Biochemist: The target is methylated-DNA--protein-cysteine methyltransferase from Actinomycetes: MEPPVIRFTVDTPLPSGRMRVAATAHGVIWAAFHENDTEQMPEGLDLADPAAVDADRRARAVTQRLAAYFAGQWRKPSFELPIDWSLTSNLQRKVLHYLDATVPFGATITYGALAERCAGFDPEMARSGQAARLVGTIMATTPIAILIPAHRVVAADGLGGFGSGPDALPTKRWLLTLEGCIPPTLDWDGPEV

The starting minibinder is: SRNMTPDARAKLAEYHSVLAQIFRVGNENDGDLRGNPEASRLMKRPAELIDQLKAETGLKPYQ

Computed backbone of the complex, before any changes:
Amino acid sequence: MEPPVIRFTVDTPLPSGRMRVAATAHGVIWAAFHENDTEQMPEGLDLADPAAVDADRRARAVTQRLAAYFAGQWRKPSFELPIDWSLTSNLQRKVLHYLDATVPFGATITYGALAERCAGFDPEMARSGQAARLVGTIMATTPIAILIPAHRVVAADGLGGFGSGPDALPTKRWLLTLEGCIPPTLDWDGPEV
Amino acid sequence: SRNMTPDARAKLAEYHSVLAQIFRVGNENDGDLRGNPEASRLMKRPAELIDQLKAETGLKPYQ
Repeated sequence: MEPPVIRFTVDTPLPSGRMRVAATAHGVIWAAFHENDTEQMPEGLDLADPAAVDADRRARAVTQRLAAYFAGQWRKPSFELPIDWSLTSNLQRKVLHYLDATVPFGATITYGALAERCAGFDPEMARSGQAARLVGTIMATTPIAILIPAHRVVAADGLGGFGSGPDALPTKRWLLTLEGCIPPTLDWDGPEV
Repeated sequence: SRNMTPDARAKLAEYHSVLAQIFRVGNENDGDLRGNPEASRLMKRPAELIDQLKAETGLKPYQ
């Protein structure tokens, strides 16, 4: 019998506050970085008893990995956590899977380059900016924020977007600063980069 | 933004509907939109709607 789905929060130093995470037997299926945004975990999941979650190995693994990452102690290309892709559409999966596989910690890619390289779009769609805009929507609506590194996708002339809400772009900036992609501000409160 | 006109709200709703149609076409084709005439047509519409929304929010009446 497969274990039930777990749902838990992870404390973070991010401007957006705690992360909310859900995991199945196959891995992390959903993660959001806003405590009170309109992004909701999908309905119909067979959730574990909340009392069992603190002892669940999956919750501890995700929490420990994120803690190490935010402390600057996990600098590998990816989080190396199992991912359950079942909430992604086929187009979304193609783009997100390519991103996760090819853009490591400390690197960025533009929306346009990701659209060109993921092999889901005609060259005309990529050149006209249509595909890049759709990639932006995919990044903004990903079911698995941060752990699949949507924050590493940037505009050619700036950070671009990162979902909605007043803390979204500050959170993207924080993550990119942690990863060494942009210089820290004077008020940087994270680990030495 | 929260005080958009009914016409602007309708355009925003159409924008989201067009995105849903694009994702449906992607699901029918294993995430691959290349060479698909319906996808090519659908992909043009979001930009048109964004341009129309910018015009409505940034343009003053001709009065």

Structural biologist: All structures and outcomes here are computed, not measured, so real binding may differ.

Biochemist: The first trial is N27D. In the binder's helix 1, N27 rests against target S89 and hydrogen-bonds with target N90. What happens?

Structural biologist: The mutation is predicted to boost binding, so this design becomes the template, the best so far and the base for further mutations. D27 keeps the same contacts, leaving the gain unexplained, though a carboxylate may be the better hydrogen-bond acceptor here.

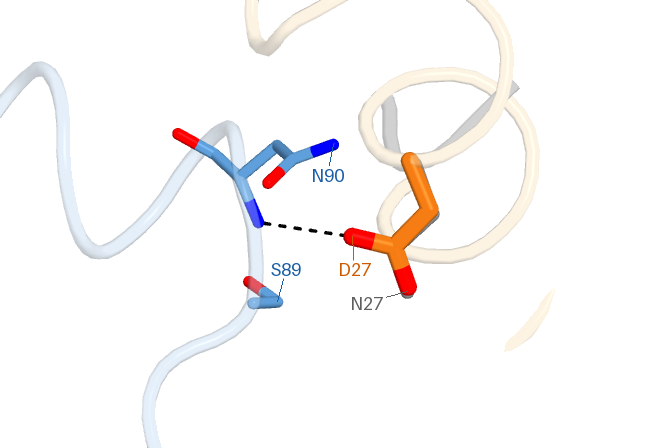
N27D beside target S89 and N90, with the old side chain gray, the new one orange and target residues blue. Only one of the repeated predictions is pictured each time, with dashes for its possible hydrogen bonds; the text counts only contacts that most of the models share.

Biochemist: What about R34N? This binder loop arginine lies along target A119, G120, F121 and D122, hydrogen-bonding to the A119 backbone.

Structural biologist: Predicted affinity decreases sharply, and the binder cannot be placed reliably. Asparagine probably lacks the reach to follow that loop, and it gives up a positive charge near target D122.

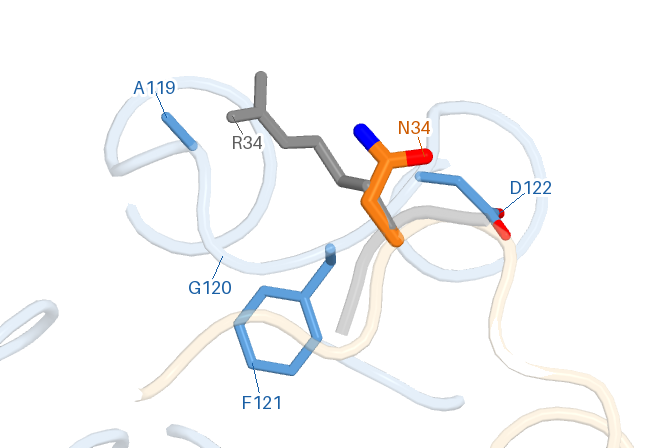
R34N with target A119, G120, F121 and D122.

Biochemist: Next is I22M, in helix 1, where the isoleucine only grazes target L91 and L134.

Structural biologist: It comes out far behind in the prediction, with no dependable binding pose. Such light contacts don't explain that; perhaps isoleucine helps hold the binder's own helices together.

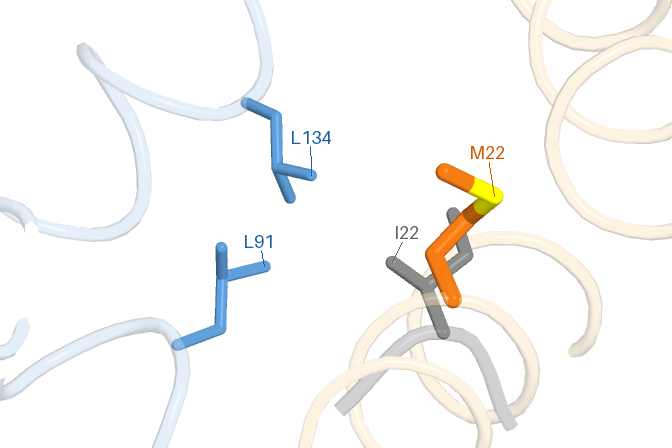
I22M with target L91 and L134.

Biochemist: And F23Y/G26Y/D27E, all in helix 1? F23 nestles against target L91, L134 and I138, G26 brushes N90 and L91, and D27 has its contacts with S89 and N90.

Structural biologist: The calculation strongly disfavors the set and gives no trustworthy placement. A ring replacing glycine could crowd the target, or the longer glutamate could disturb the hydrogen bonds, but no single mutation can be blamed.

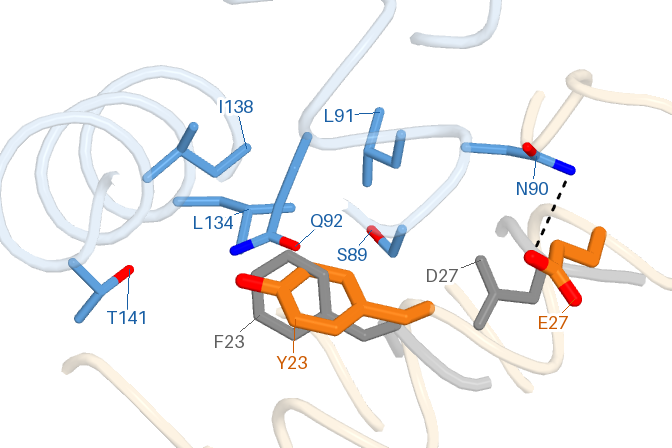
F23Y and D27E with target S89, N90, L91, Q92, L134, I138 and T141.

Biochemist: R34Q returns to the arginine that runs along target A119 to D122. How does glutamine fare?

Structural biologist: It is predicted to diminish binding greatly, again leaving the pose uncertain. Both neutral amides fall short, which suggests that arginine's length, charge or both matter.

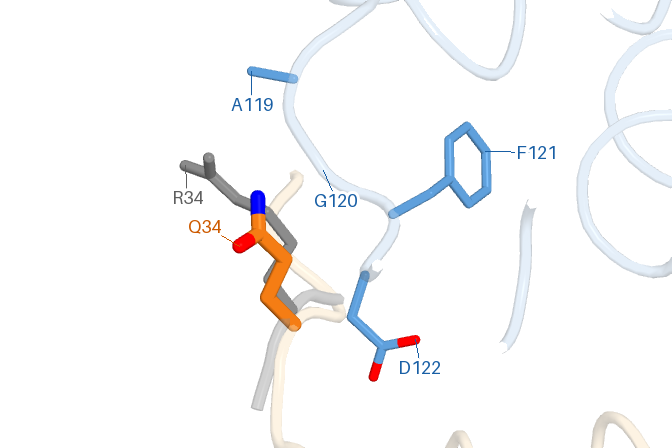
R34Q with target A119, G120, F121 and D122.

Biochemist: Q63L changes the binder's C-terminal residue, which just skims target G163 and S164.

Structural biologist: Predicted affinity is essentially unchanged, and the template stays. L63 makes no lasting contact with the target, so this position probably contributes little.

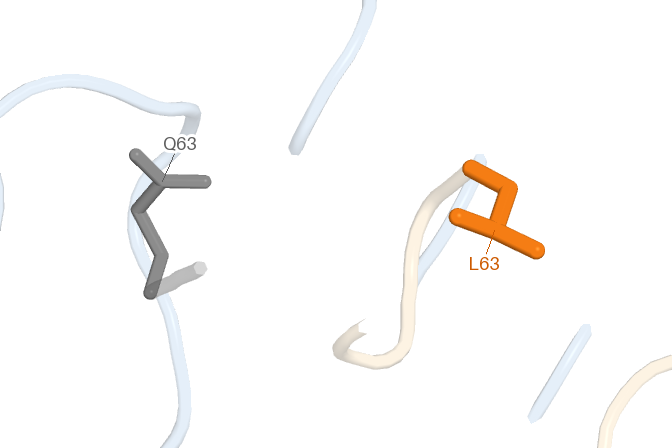
Q63L, with the old binder laid onto the new pose and no target residue close enough to draw.

Biochemist: Then D32W/G35Y/M43Q. In the binder's loop, D32 lightly touches target K94, A119 and G120, and the G35 backbone hydrogen-bonds to target D122. M43, in helix 2, sits against target F121, M125, Q130, A131 and L134.

Structural biologist: This combination falls far behind in the prediction, without a credible pose. Glutamine puts a polar group on a largely hydrophobic patch, and two big rings may distort the loop. Their effects can't be separated.

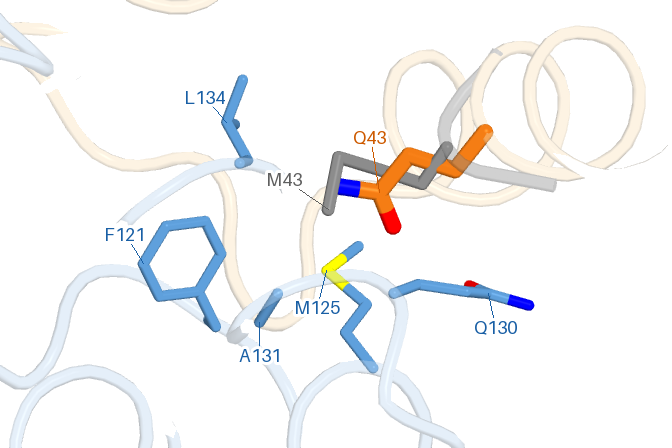
M43Q, with the variant laid onto the earlier design's pose, beside target F121, M125, Q130, A131 and L134.

Biochemist: What does P46F do? That proline in helix 2 has no consistent contact with the target.

Structural biologist: Predicted affinity increases greatly, and the mutation joins the template. F46 lies against target R133, L134 and T137. Binder L19 also gains contact with T137, and binder F23 with S89 and Q92. The ring likely covers unused surface, while removing proline may regularize the helix.

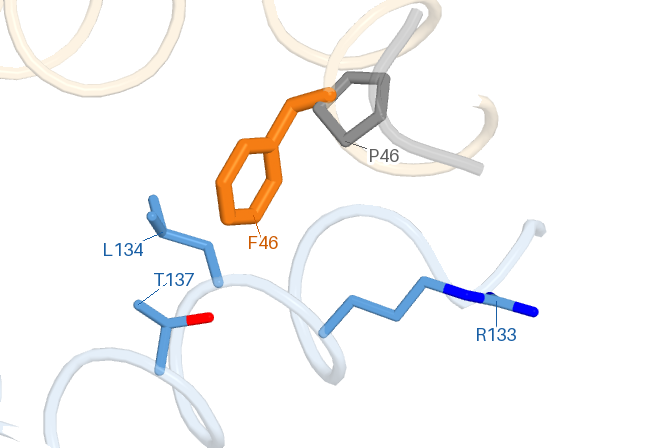
P46F with target R133, L134 and T137.

Biochemist: Now R34N/A39N/Y62R. In this template R34 contacts target G120, F121 and D122, A39 in helix 2 grazes M125, and Y62 in the tail leans on T137 and A140.

Structural biologist: The set is heavily disfavored by the calculation. N34 hydrogen-bonds to the backbone of target D122 but leaves G120, and binder G35 loses its bond to D122. N39 still grazes M125, while R62 shifts to target T141. Given its earlier result alone, R34N is a likely contributor.

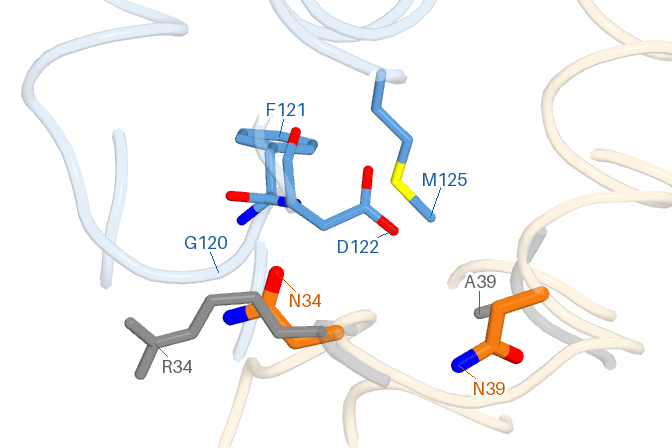
R34N and A39N with target G120, F121, D122 and M125.

Biochemist: How about F23Y/K44N/F46R? F23 now touches target S89, L91, Q92, L134 and I138. K44 in helix 2 brushes Q130, and F46 covers R133, L134 and T137.

Structural biologist: Predicted affinity decreases steeply, and no reliable pose emerges. I suspect F46R, which removes the ring and puts a positive charge near target R133, but this trial doesn't isolate it.

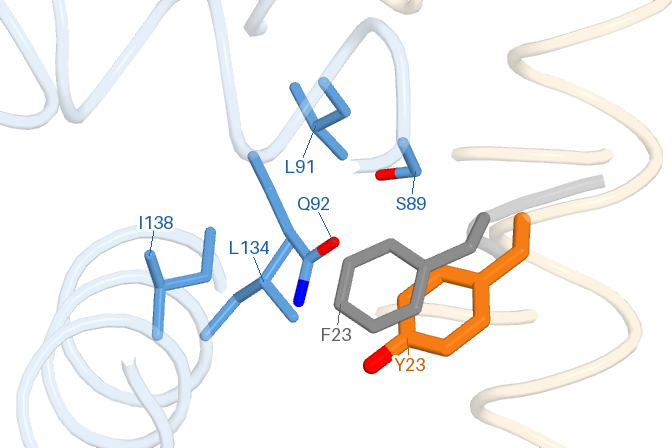
F23Y, with the variant laid onto the earlier design's pose, beside target S89, L91, Q92, L134 and I138.

Biochemist: S40I/M43L/D51S is all in helix 2. S40 skims target D122, M125 and Q130, M43 occupies the patch around F121 and L134, and D51 forms a salt bridge with R133.

Structural biologist: It comes out behind in the prediction. I40 presses on target M125, L43 loses Q130 and A131, and S51 offers R133 only a hydrogen bond. Binder F23, L33 and R34 also lose touch with target L134, M125 and G120, respectively. Giving up the charge pair is one plausible cost.

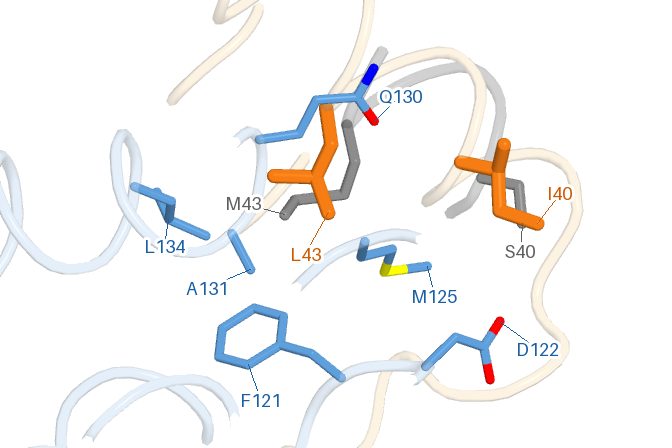
M43L and S40I with target F121, D122, M125, Q130, A131 and L134.

Biochemist: And M43F alone, where methionine meets target F121, M125, Q130, A131 and L134?

Structural biologist: That is predicted to diminish binding substantially. F43 touches the same residues, and binder I22 gains target L134, but binder F23 loses S89 and Q92, and binder L33 loses M125. The rigid ring may be too bulky, shifting the rest of the interface.

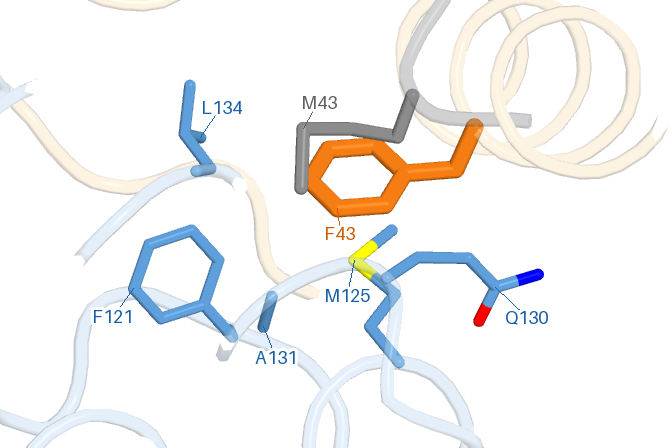
M43F with target F121, M125, Q130, A131 and L134.

Biochemist: K44R replaces the binder lysine that lightly touches target Q130.

Structural biologist: The two come out level in the prediction, so the template keeps lysine. R44 brushes Q130 just as lightly, as might be expected for a similar side chain at the rim.

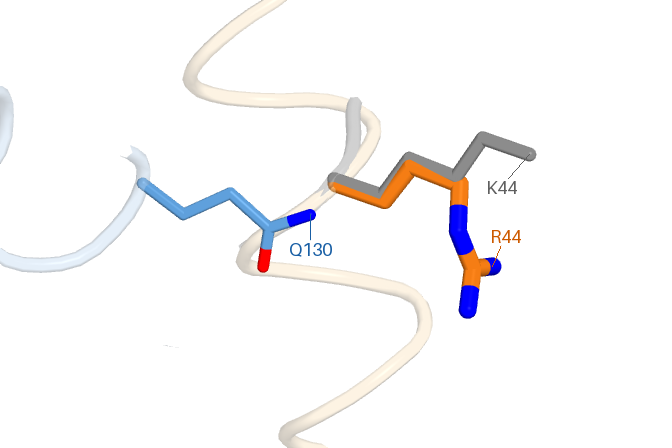
K44R with target Q130.

Biochemist: What about L19F, in helix 1, where leucine rests on target T137?

Structural biologist: The calculation disfavors it. F19 keeps T137 and reaches target L134. Binder I22 also gains L134, and the backbone of binder G31 hydrogen-bonds to target K94, but binder F23 loses L134. The larger ring may rearrange packing that already fits; added contacts need not help.

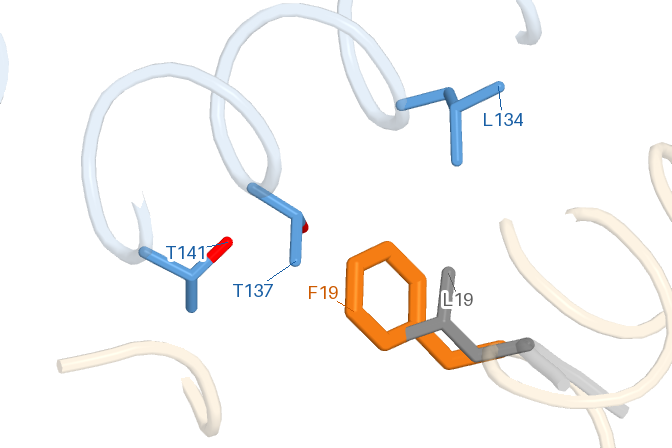
L19F with target L134, T137 and T141.

Biochemist: Next, F23Y/K54L/K60L. F23 contacts target S89, L91, Q92, L134 and I138. Neither K54 in helix 2 nor K60 in the tail steadily touches the target.

Structural biologist: The set is predicted to boost binding, and all three mutations enter the template. Y23 keeps those contacts except L134, and neither leucine engages the target, so contacts don't explain the gain. The hydroxyl may suit polar S89 and Q92, or the leucines may stabilize the binder. Tyrosine is evidently tolerated here, which points toward its companion mutations in the earlier sets.

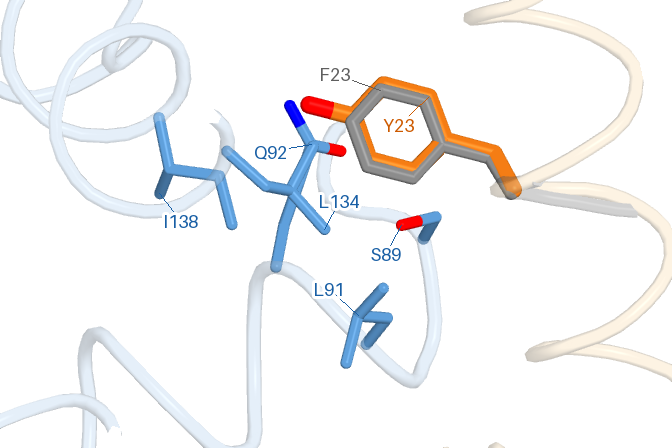
F23Y with target S89, L91, Q92, L134 and I138.

Biochemist: And M43L by itself? The methionine still touches target F121, M125, Q130, A131 and L134.

Structural biologist: Predicted affinity holds about steady, and the template retains methionine. L43 keeps F121, M125 and L134 but not Q130 or A131, and binder L33 loses M125. Covering the hydrophobic part seems sufficient. That hints that S40I or D51S caused the earlier drop, although the template differed then.

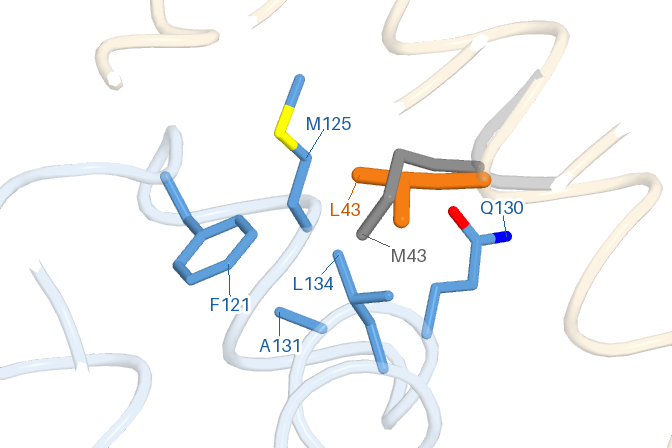
M43L with target F121, M125, Q130, A131 and L134.

Biochemist: Which design is best overall?

Structural biologist: The one carrying F23Y/N27D/P46F/K54L/K60L, which comes out far ahead of the start in the prediction, with a confidently modelled interface: SRNMTPDARAKLAEYHSVLAQIYRVGDENDGDLRGNPEASRLMKRFAELIDQLLAETGLLPYQ

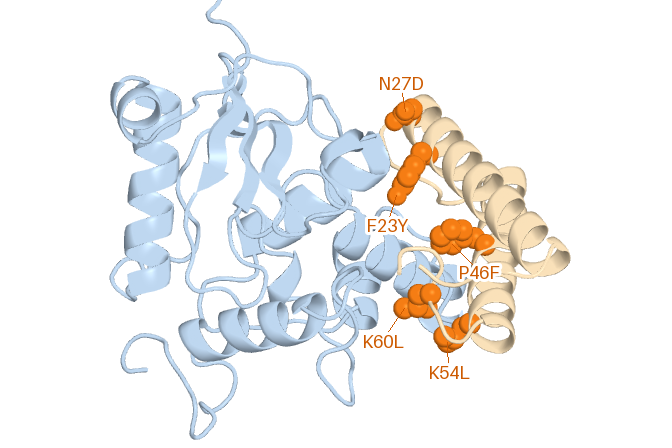
The final complex, with the target pale blue, the binder pale orange and side chains that differ from the start as orange spheres.

Biochemist: So what does this target want from a binder?

Structural biologist: The predictions favor hydrophobic packing edged by polar contacts. At binder position 46, they favor phenylalanine over proline, covering target L134 and T137. Position 43 suits methionine or leucine against target F121, M125 and L134, and position 23 takes an aromatic ring against L91 and I138. Binder L33 adds packing on target L91, F121 and M125, while L19 and Y62 meet T137.

For polar contacts, they favor aspartate at binder position 27 beside target N90, and arginine at 34 along target A119 to D122. The best design also keeps backbone hydrogen bonds from binder L33 and G35 to that loop, and the salt bridge from binder D51 to target R133.

Binder positions 44 and 63 tolerate the swaps tried. The calculations argue against neutral amides at 34, methionine at 22, and phenylalanine at 19 or 43, where extra bulk seems to disturb neighboring contacts.